The target was the bacterial large ribosomal subunit protein bL21.

Target sequence: MYAVVKTGGKQYKVSVGEKLKVEQIPAELDSQIELTEVLMIADGESVKVGAPFIEGAKVTAKVVAHGRGEKVRIFKMRRRKHYQKRQGHRQNFTQIEIVAIA

Starting nanobody, numbered sequentially along the chain: QLQLQESGPGLVKPSETLSLTCTVSGGPGSPYYILWGWIRQPPGKGLEWIGHIFNGEFPDYNPSLENRVTISVDTSKNQFSLKLSSVTAADTAVYYCARRDYYYYGGYDYESSYRGQGTLVTVSS

Predicted complex (target, then binder):
Amino acid sequence: MYAVVKTGGKQYKVSVGEKLKVEQIPAELDSQIELTEVLMIADGESVKVGAPFIEGAKVTAKVVAHGRGEKVRIFKMRRRKHYQKRQGHRQNFTQIEIVAIA
Amino acid sequence: QLQLQESGPGLVKPSETLSLTCTVSGGPGSPYYILWGWIRQPPGKGLEWIGHIFNGEFPDYNPSLENRVTISVDTSKNQFSLKLSSVTAADTAVYYCARRDYYYYGGYDYESSYRGQGTLVTVSS
């Protein structure tokens, strides 16, 4: 059984008991959160799909960590200048553990 | 209207990889979501779900097969594929590709389901 959820502008395949890193969520460690933007829920061949989200569905998760990931190279286009400007950017993430899909 | 056609070798040797392609032709509009799937029917047995891929991004497989199966989509060719590695005689079956399209129109959810004619794959020395 799994769901596809949207959080922080990104979509994730999730299952109960799974830990995954998502875009930062401003929530305290060990707190439970609800992800309500659920695109689909599947249990083997049995599939429920939203338009675009399933009304009333939610994924309950526990916040287990916050952190910073690897640097993400951002290319800034400098129009007709003599030199290149480089920026490193580290993306903040929240690690969550999936508690329930309903 | 929308039609699905399986293609690939009808005979595969044990321990090799079974590889099938499903080609999609025709069909209405632009669905909001697409579910691509594979099922099979071994001789004298019921249908067995192999797996699916949601919107070409999120595959999910029958746990009994997950170590050996890959489903992928090539949207530029309107095709999707099944690869099943390390086959044995137990993998002899009629294989069907399937597709379910989801629409939101006029305040209603609407789905259309399609299944190919099936292709027999025999695993034999």

All structures and binding outcomes described here were computed predictions, and none was measured experimentally.

## Variant 1

The first swap, Tyr102Phe, removed the hydroxyl from a binder CDR3 ring that rested against target Val49. With it, the binder likely ranked above the starting design, and the variant became the baseline. Phe102 kept the valine contact, suggesting that this nonpolar surface was better matched by a ring with no polar group to accommodate.

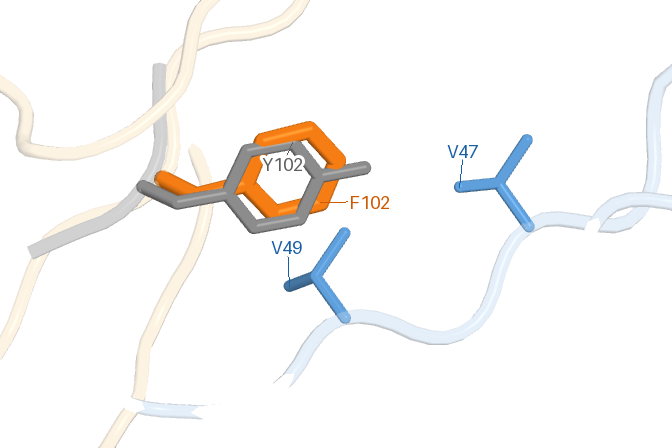
Tyr102Phe is shown with the old side chain in gray, the new one in orange, and target Val47 and Val49 in blue. Only one of the repeated predictions is pictured each time, with dashes for its possible hydrogen bonds; the text counts only contacts that most of the models share.

## Variant 2

Tyr32Phe/Phe58Tyr altered two binder rings: Tyr32 in CDR1, which touched target Ala51, and Phe58 in CDR2, which lay against target strand residues Val4, Gln11 and Lys13. On this prediction, the pair would make binding much weaker. The binder could not be placed reliably, and the effects of removing one hydroxyl and adding another could not be separated.

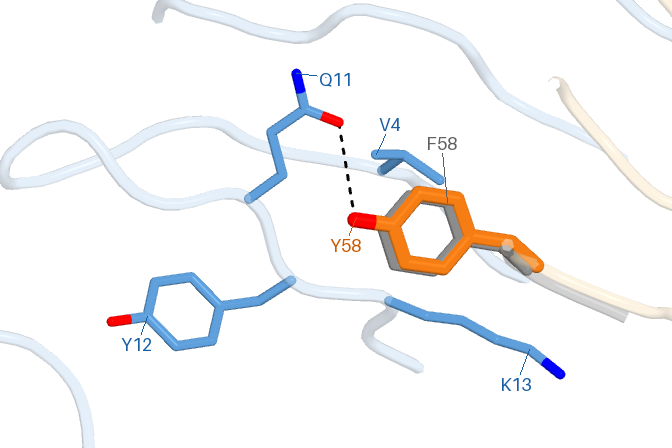
Phe58Tyr is shown beside target Val4, Gln11, Tyr12 and Lys13.

## Variant 3

Tyr32Phe/Phe102Arg changed the binder rings contacting target Ala51 and Val49, respectively. The variant was predicted to lose much of the baseline's affinity and had no well-defined binding position. A charged arginine would plausibly suit the valine poorly, although Tyr32Phe could also have been responsible.

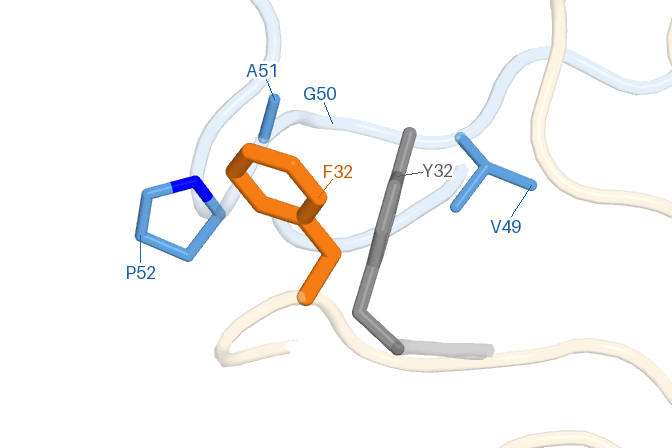
Tyr32Phe is shown with target Val49, Gly50, Ala51 and Pro52.

## Variant 4

Phe58Gln/Arg100Tyr replaced the binder ring on target Val4, Gln11 and Lys13, together with a CDR3 arginine that only grazed target Glu45 and Val47. The swaps sharply reduced predicted affinity relative to the baseline, leaving no dependable structure. Exchanging a ring for a flexible amide may have cost packing, but neither swap was tested alone.

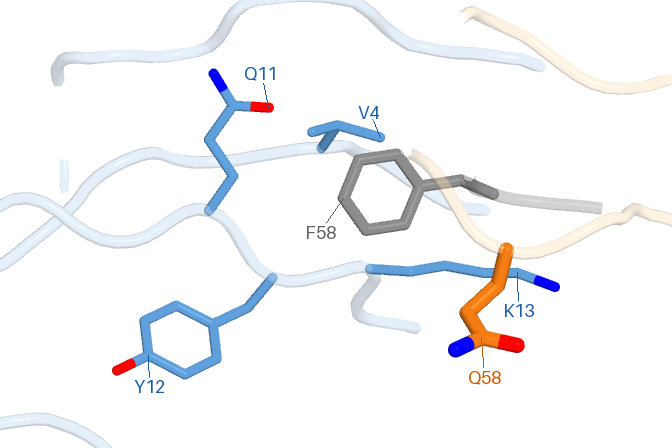
Phe58Gln is superposed on the baseline pose near target Val4, Gln11, Tyr12 and Lys13.

## Variant 5

Phe58Met changed only the binder ring lying against target Val4, Gln11 and Lys13. With this swap, the binder likely ranked far below the baseline, and its placement was uncertain. Because methionine is also nonpolar, the result suggested that the site required the flat shape of phenylalanine as well as its hydrophobicity.

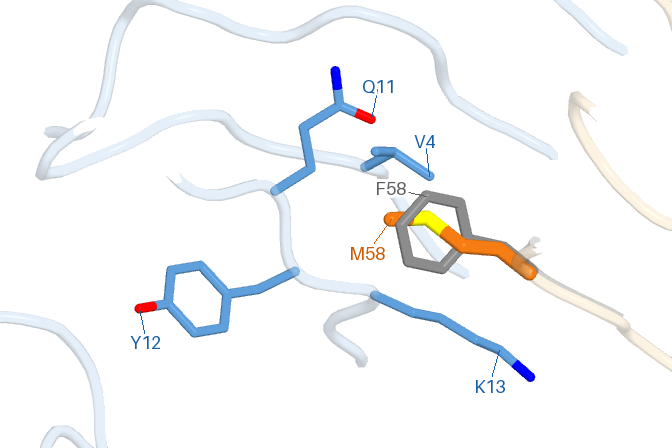
Phe58Met is shown beside target Val4, Gln11, Tyr12 and Lys13.

## Variant 6

Tyr32Arg/Phe58Arg put arginines in place of the binder ring on target Ala51 and the one on target Val4, Gln11 and Lys13. As modelled, the pair would make binding far weaker than the baseline's. No reliable complex emerged. Both swaps brought charge to sites of ring packing, and Arg58 might also have been repelled by target Lys13.

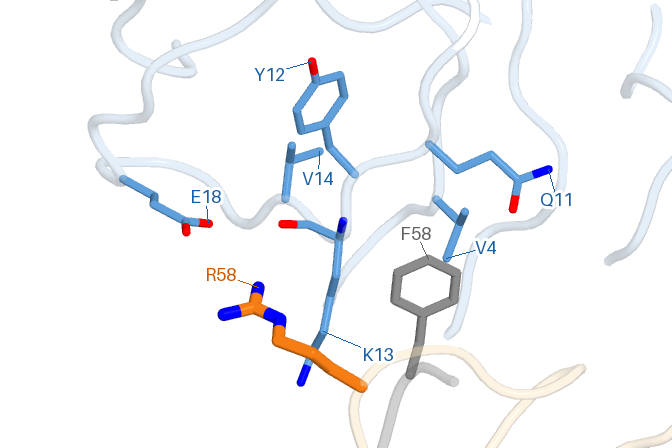
Phe58Arg is overlaid on the baseline pose with target Val4, Gln11, Tyr12, Lys13, Val14 and Glu18.

## Variant 7

His52Phe replaced a binder CDR2 histidine that was hydrogen-bonded to target Tyr2. The variant was expected to lose a great deal of affinity against the baseline, and its contacts could not be assigned. Phenylalanine is larger and lacks ring nitrogens, so crowding or the missing hydrogen bond may have contributed.

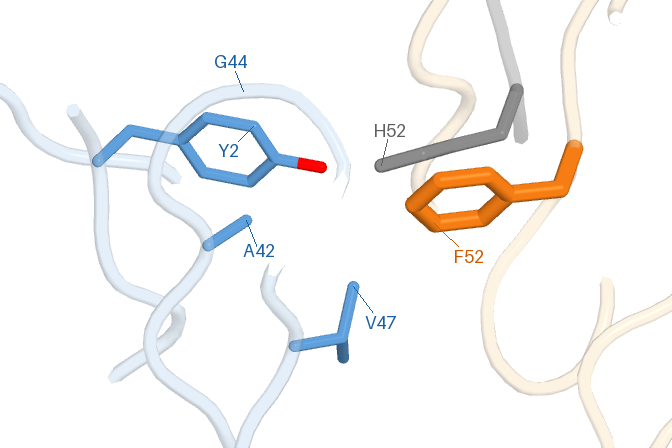
His52Phe is shown among target Tyr2, Ala42, Gly44 and Val47.

## Variant 8

Tyr33Asn/Asp60Leu altered binder CDR1 and CDR2. Tyr33 had touched target Leu39, Val49 and Pro52 and hydrogen-bonded to the Pro52 backbone, while Asp60 had touched target Tyr2 and formed a salt bridge with Lys13. The swaps reduced predicted affinity relative to the baseline.

Binder Asn33 contacted target Val49 and bonded to the backbone of Gly50 and Pro52, and binder Leu60 retained only the Tyr2 contact. Binder His52 exchanged its bond to target Tyr2 for contact with Val47, while binder Leu35 and Trp49 lost target Val47 and Gly44, respectively. The new interactions apparently did not offset the lost salt bridge, hydrogen bond and packing.

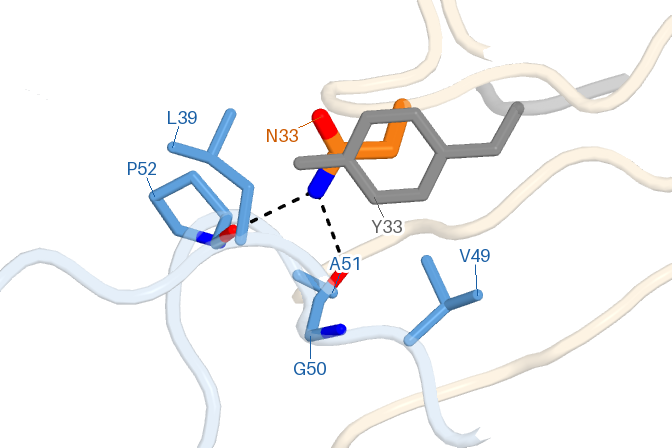
Tyr33Asn is shown with target Leu39, Val49, Gly50, Ala51 and Pro52.

## Variant 9

Phe58Arg, now alone, replaced the binder ring on target Val4, Gln11 and Lys13. With it, the binder likely ranked far below the baseline, and no trustworthy pose was obtained. This swap was therefore sufficient for a large predicted loss, perhaps because it removed ring packing and set a positive charge beside a lysine.

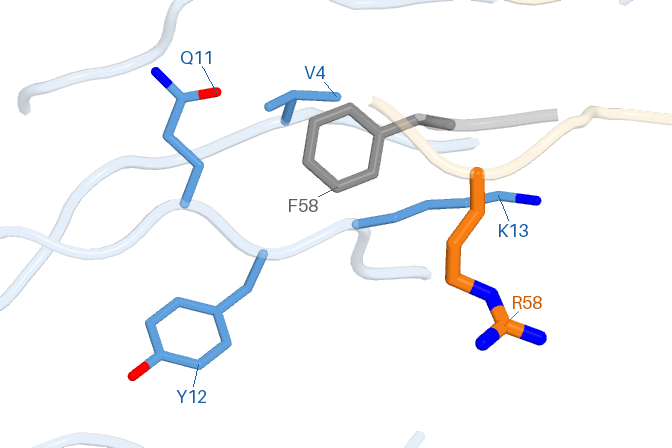
Phe58Arg is superposed on the baseline pose beside target Val4, Gln11, Tyr12 and Lys13.

## Variant 10

Gly29Ser added a small polar side chain at a binder CDR1 position with no consistent target contact. On this prediction, binding would be about the same, and the baseline was retained. Ser29 likewise made no steady contact, which probably explained the tolerance, although binder Phe58 now also reached target Tyr12.

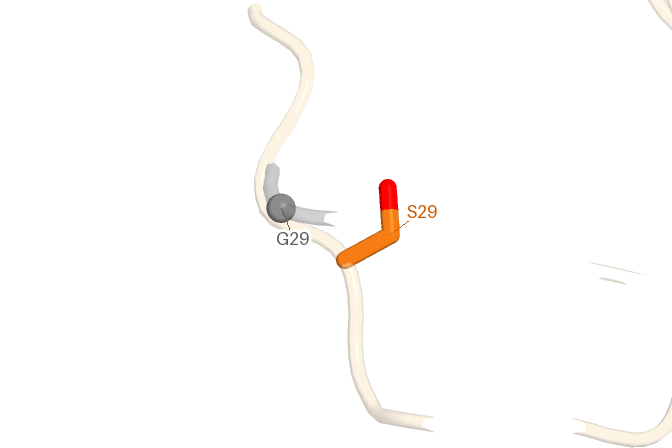
Gly29Ser is shown with no target residue near enough to be drawn.

## Variant 11

Phe54Leu replaced a binder CDR2 ring resting on target Met40. The variant was predicted to lose much of the baseline's affinity and could not be positioned with confidence. Methionine often packs well against aromatic faces, and the smaller, branched leucine may not have offered an equivalent surface.

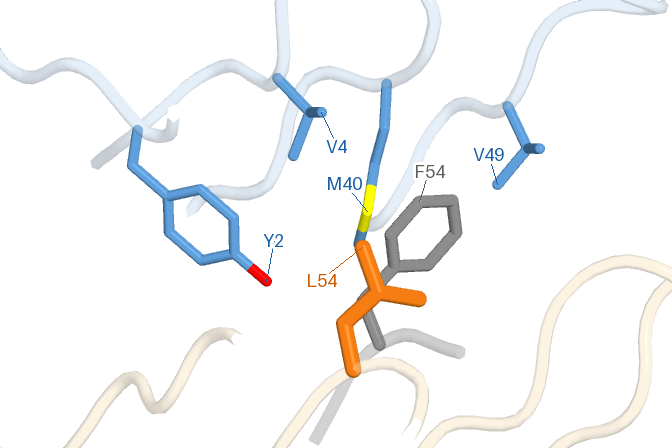
Phe54Leu is shown among target Tyr2, Val4, Met40 and Val49.

## Variant 12

Tyr33Phe/Glu57Asp removed the hydroxyl from the binder ring on target Leu39, Val49 and Pro52 and shortened a CDR2 glutamate that brushed target Gln11. The swaps greatly reduced computed affinity relative to the baseline, with no clear binding mode. Loss of the hydrogen bond to the target Pro52 backbone was one possible cause, but a role for Glu57Asp could not be excluded.

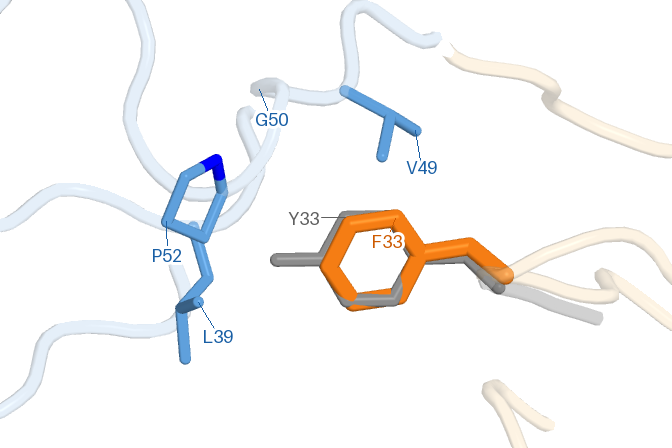
Tyr33Phe is shown with target Leu39, Val49, Gly50 and Pro52.

## Variant 13

Tyr33Thr placed a short, branched side chain where the binder tyrosine had spanned target Leu39, Val49 and Pro52. With this swap, the binder likely ranked far below the baseline, and its position was unresolved. Threonine retained a hydroxyl but probably lacked the reach to engage this surface.

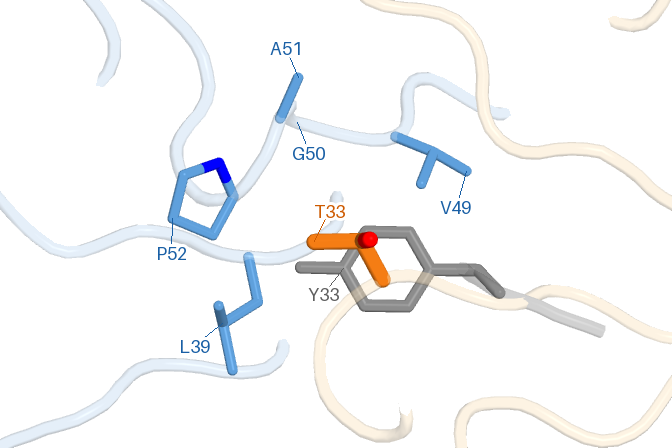
Tyr33Thr is shown beside target Leu39, Val49, Gly50, Ala51 and Pro52.

## Variant 14

Tyr33Arg/Asp109Ile replaced the same binder tyrosine and a CDR3 aspartate in marginal contact with target Ala51. As modelled, the pair would make binding much stronger, and it joined Tyr102Phe in the new baseline.

Binder Arg33 touched only target Val49, without the backbone hydrogen bond, and Ile109 skimmed target Val49, Gly50 and Ala51. Binder Phe58, Asp60 and Arg100 gained packing against target Tyr12, Lys13 and Val47, respectively, while framework Trp49 lost target Gly44 and Glu45. Removing a carboxylate near a nonpolar loop may have helped, as may closer seating elsewhere. The sparse contacts of the new residues did not explain so large a gain, and neither could be credited alone.

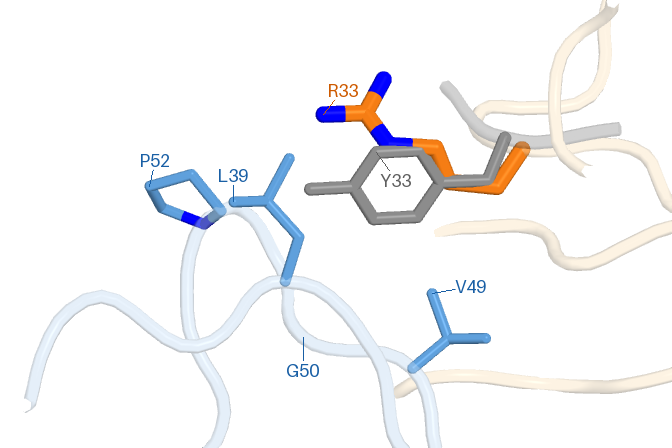
Tyr33Arg is shown with target Leu39, Val49, Gly50 and Pro52.

## Variant 15

Phe58Met was applied to the new baseline, in which the binder ring touched target Val4, Gln11, Tyr12 and Lys13. The variant was predicted to suffer a large loss of affinity. Met58 kept target Val4 and Gln11 but not Tyr12 or Lys13, and binder Phe54 lost target Val4. A flexible chain apparently could not cover the strand surface as the ring had.

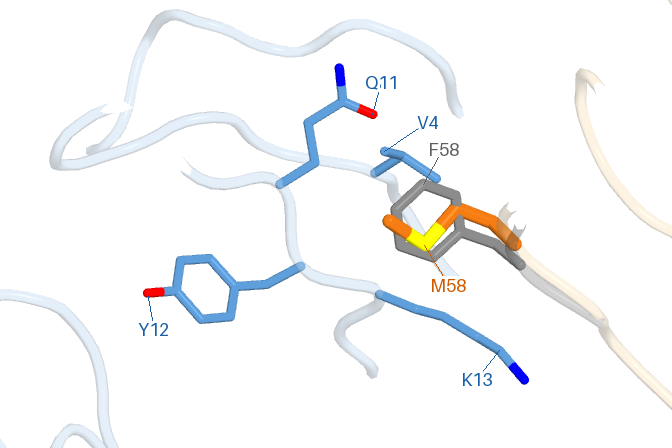
Phe58Met is shown against target Val4, Gln11, Tyr12 and Lys13.

## Variant 16

Phe54Met/Tyr104Asn replaced the binder ring on target Val4 and Met40 and a CDR3 ring on target Ala51. The swaps markedly reduced predicted affinity against the baseline and gave no reliable structure. Lost aromatic packing was a plausible cause, consistent with Phe54Leu, though the share of each position remained unknown.

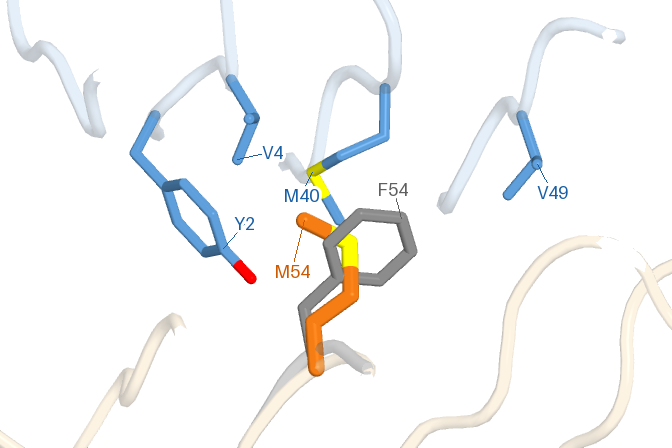
Phe54Met is overlaid on the baseline pose with target Tyr2, Val4, Met40 and Val49.

## Variant 17

Asp60Asn/Ile109Tyr changed the binder aspartate that touched target Tyr2 and paired with Lys13, along with the isoleucine that skimmed target Val49, Gly50 and Ala51. With these swaps, the binder likely ranked far below the baseline.

Binder Asn60 kept only target Tyr2, while Tyr109 hydrogen-bonded to the target Val49 backbone and touched Ala51. Binder Phe54 gained target Val49, but Phe58 lost target Tyr12, and Arg100 and Phe102 both lost target Val47. The missing salt bridge, displacement by the bulkier tyrosine, or both may have outweighed the additions.

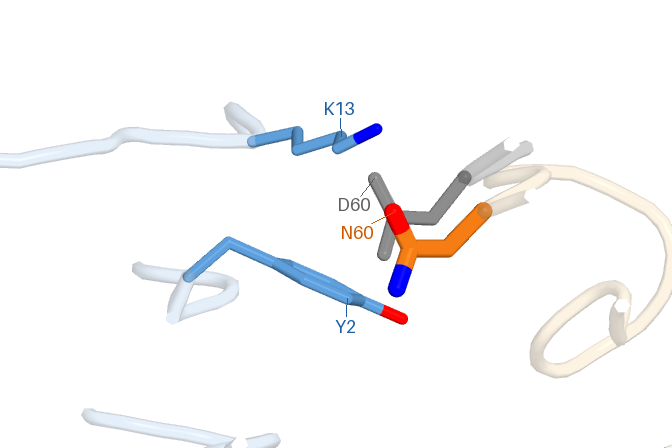
Asp60Asn is shown beside target Tyr2 and Lys13.

## Variant 18

Leu35Gln replaced a binder CDR1 leucine in contact with target Val47. The variant was expected to lose much of the baseline's affinity, and no convincing placement was found. A polar amide against valine would probably shed water without gaining a hydrogen-bond partner.

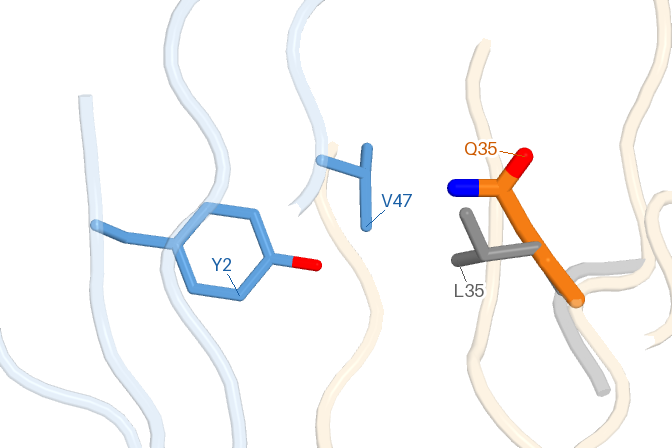
Leu35Gln is superposed on the baseline pose near target Tyr2 and Val47.

## Variant 19

Phe102Tyr returned the hydroxyl to the binder ring lying on target Val47 and Val49. The swap reduced predicted affinity relative to the baseline. Tyr102 retained only Val49. Binder Ile109 gained target Gly50, but Phe54, Phe58 and Arg100 lost packing against target Val4, Tyr12 and Val47, respectively. As in variant 1, this surface appeared to prefer a wholly nonpolar ring.

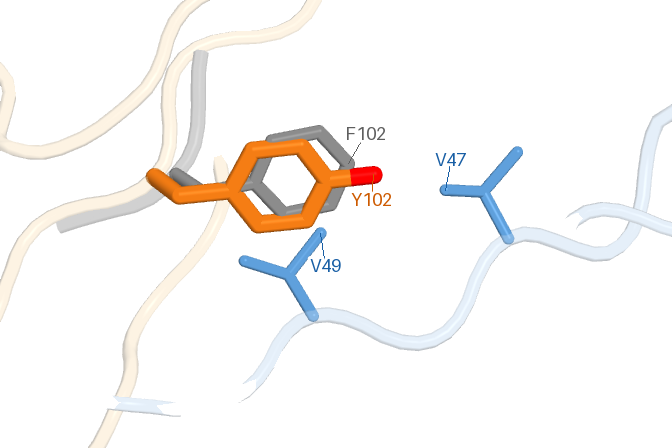
Phe102Tyr is shown beside target Val47 and Val49.

## Highest-ranked design

The best design was variant 14, carrying Tyr33Arg/Tyr102Phe/Asp109Ile. It was predicted to bind far better than the starting nanobody, with moderate confidence in the modelled interface.

Final sequence: QLQLQESGPGLVKPSETLSLTCTVSGGPGSPYRILWGWIRQPPGKGLEWIGHIFNGEFPDYNPSLENRVTISVDTSKNQFSLKLSSVTAADTAVYYCARRDFYYYGGYIYESSYRGQGTLVTVSS

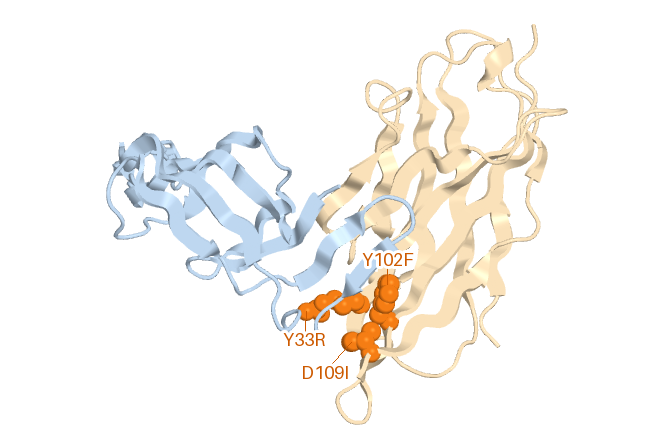
The whole final complex is shown with the target in pale blue, the binder in pale orange, and side chains that differ from the start as orange spheres.

## What the predictions favored

On the target strands, the predictions favored aromatic packing from binder CDR2: Phe58 across target Val4, Gln11, Tyr12 and Lys13, and Phe54 on target Val4 and Met40. Polar interactions flanked these rings. Binder His52 bonded to target Tyr2, while the binder Pro59 backbone and Asp60 carboxylate engaged target Lys13. An acidic residue at position 60 appeared preferable, although it was only changed in double swaps.

Target Val47 and Val49 favored nonpolar partners in binder Leu35 and Phe102. Nearby, binder Arg100 touched target Val47 and bonded to the Glu45 backbone, and binder Tyr32 and Tyr104 lay on target Ala51, but none of these three was changed alone. Binder Arg33 and Ile109 were supported only as a pair.

In the binder, the predictions argued against methionine or arginine at position 58, leucine at 54, phenylalanine at 52 and threonine at 33, and against added polarity at 35 or 102. Hydrophobicity alone did not substitute for a ring, and new hydrogen bonds did not compensate where packing and the salt bridge were lost together.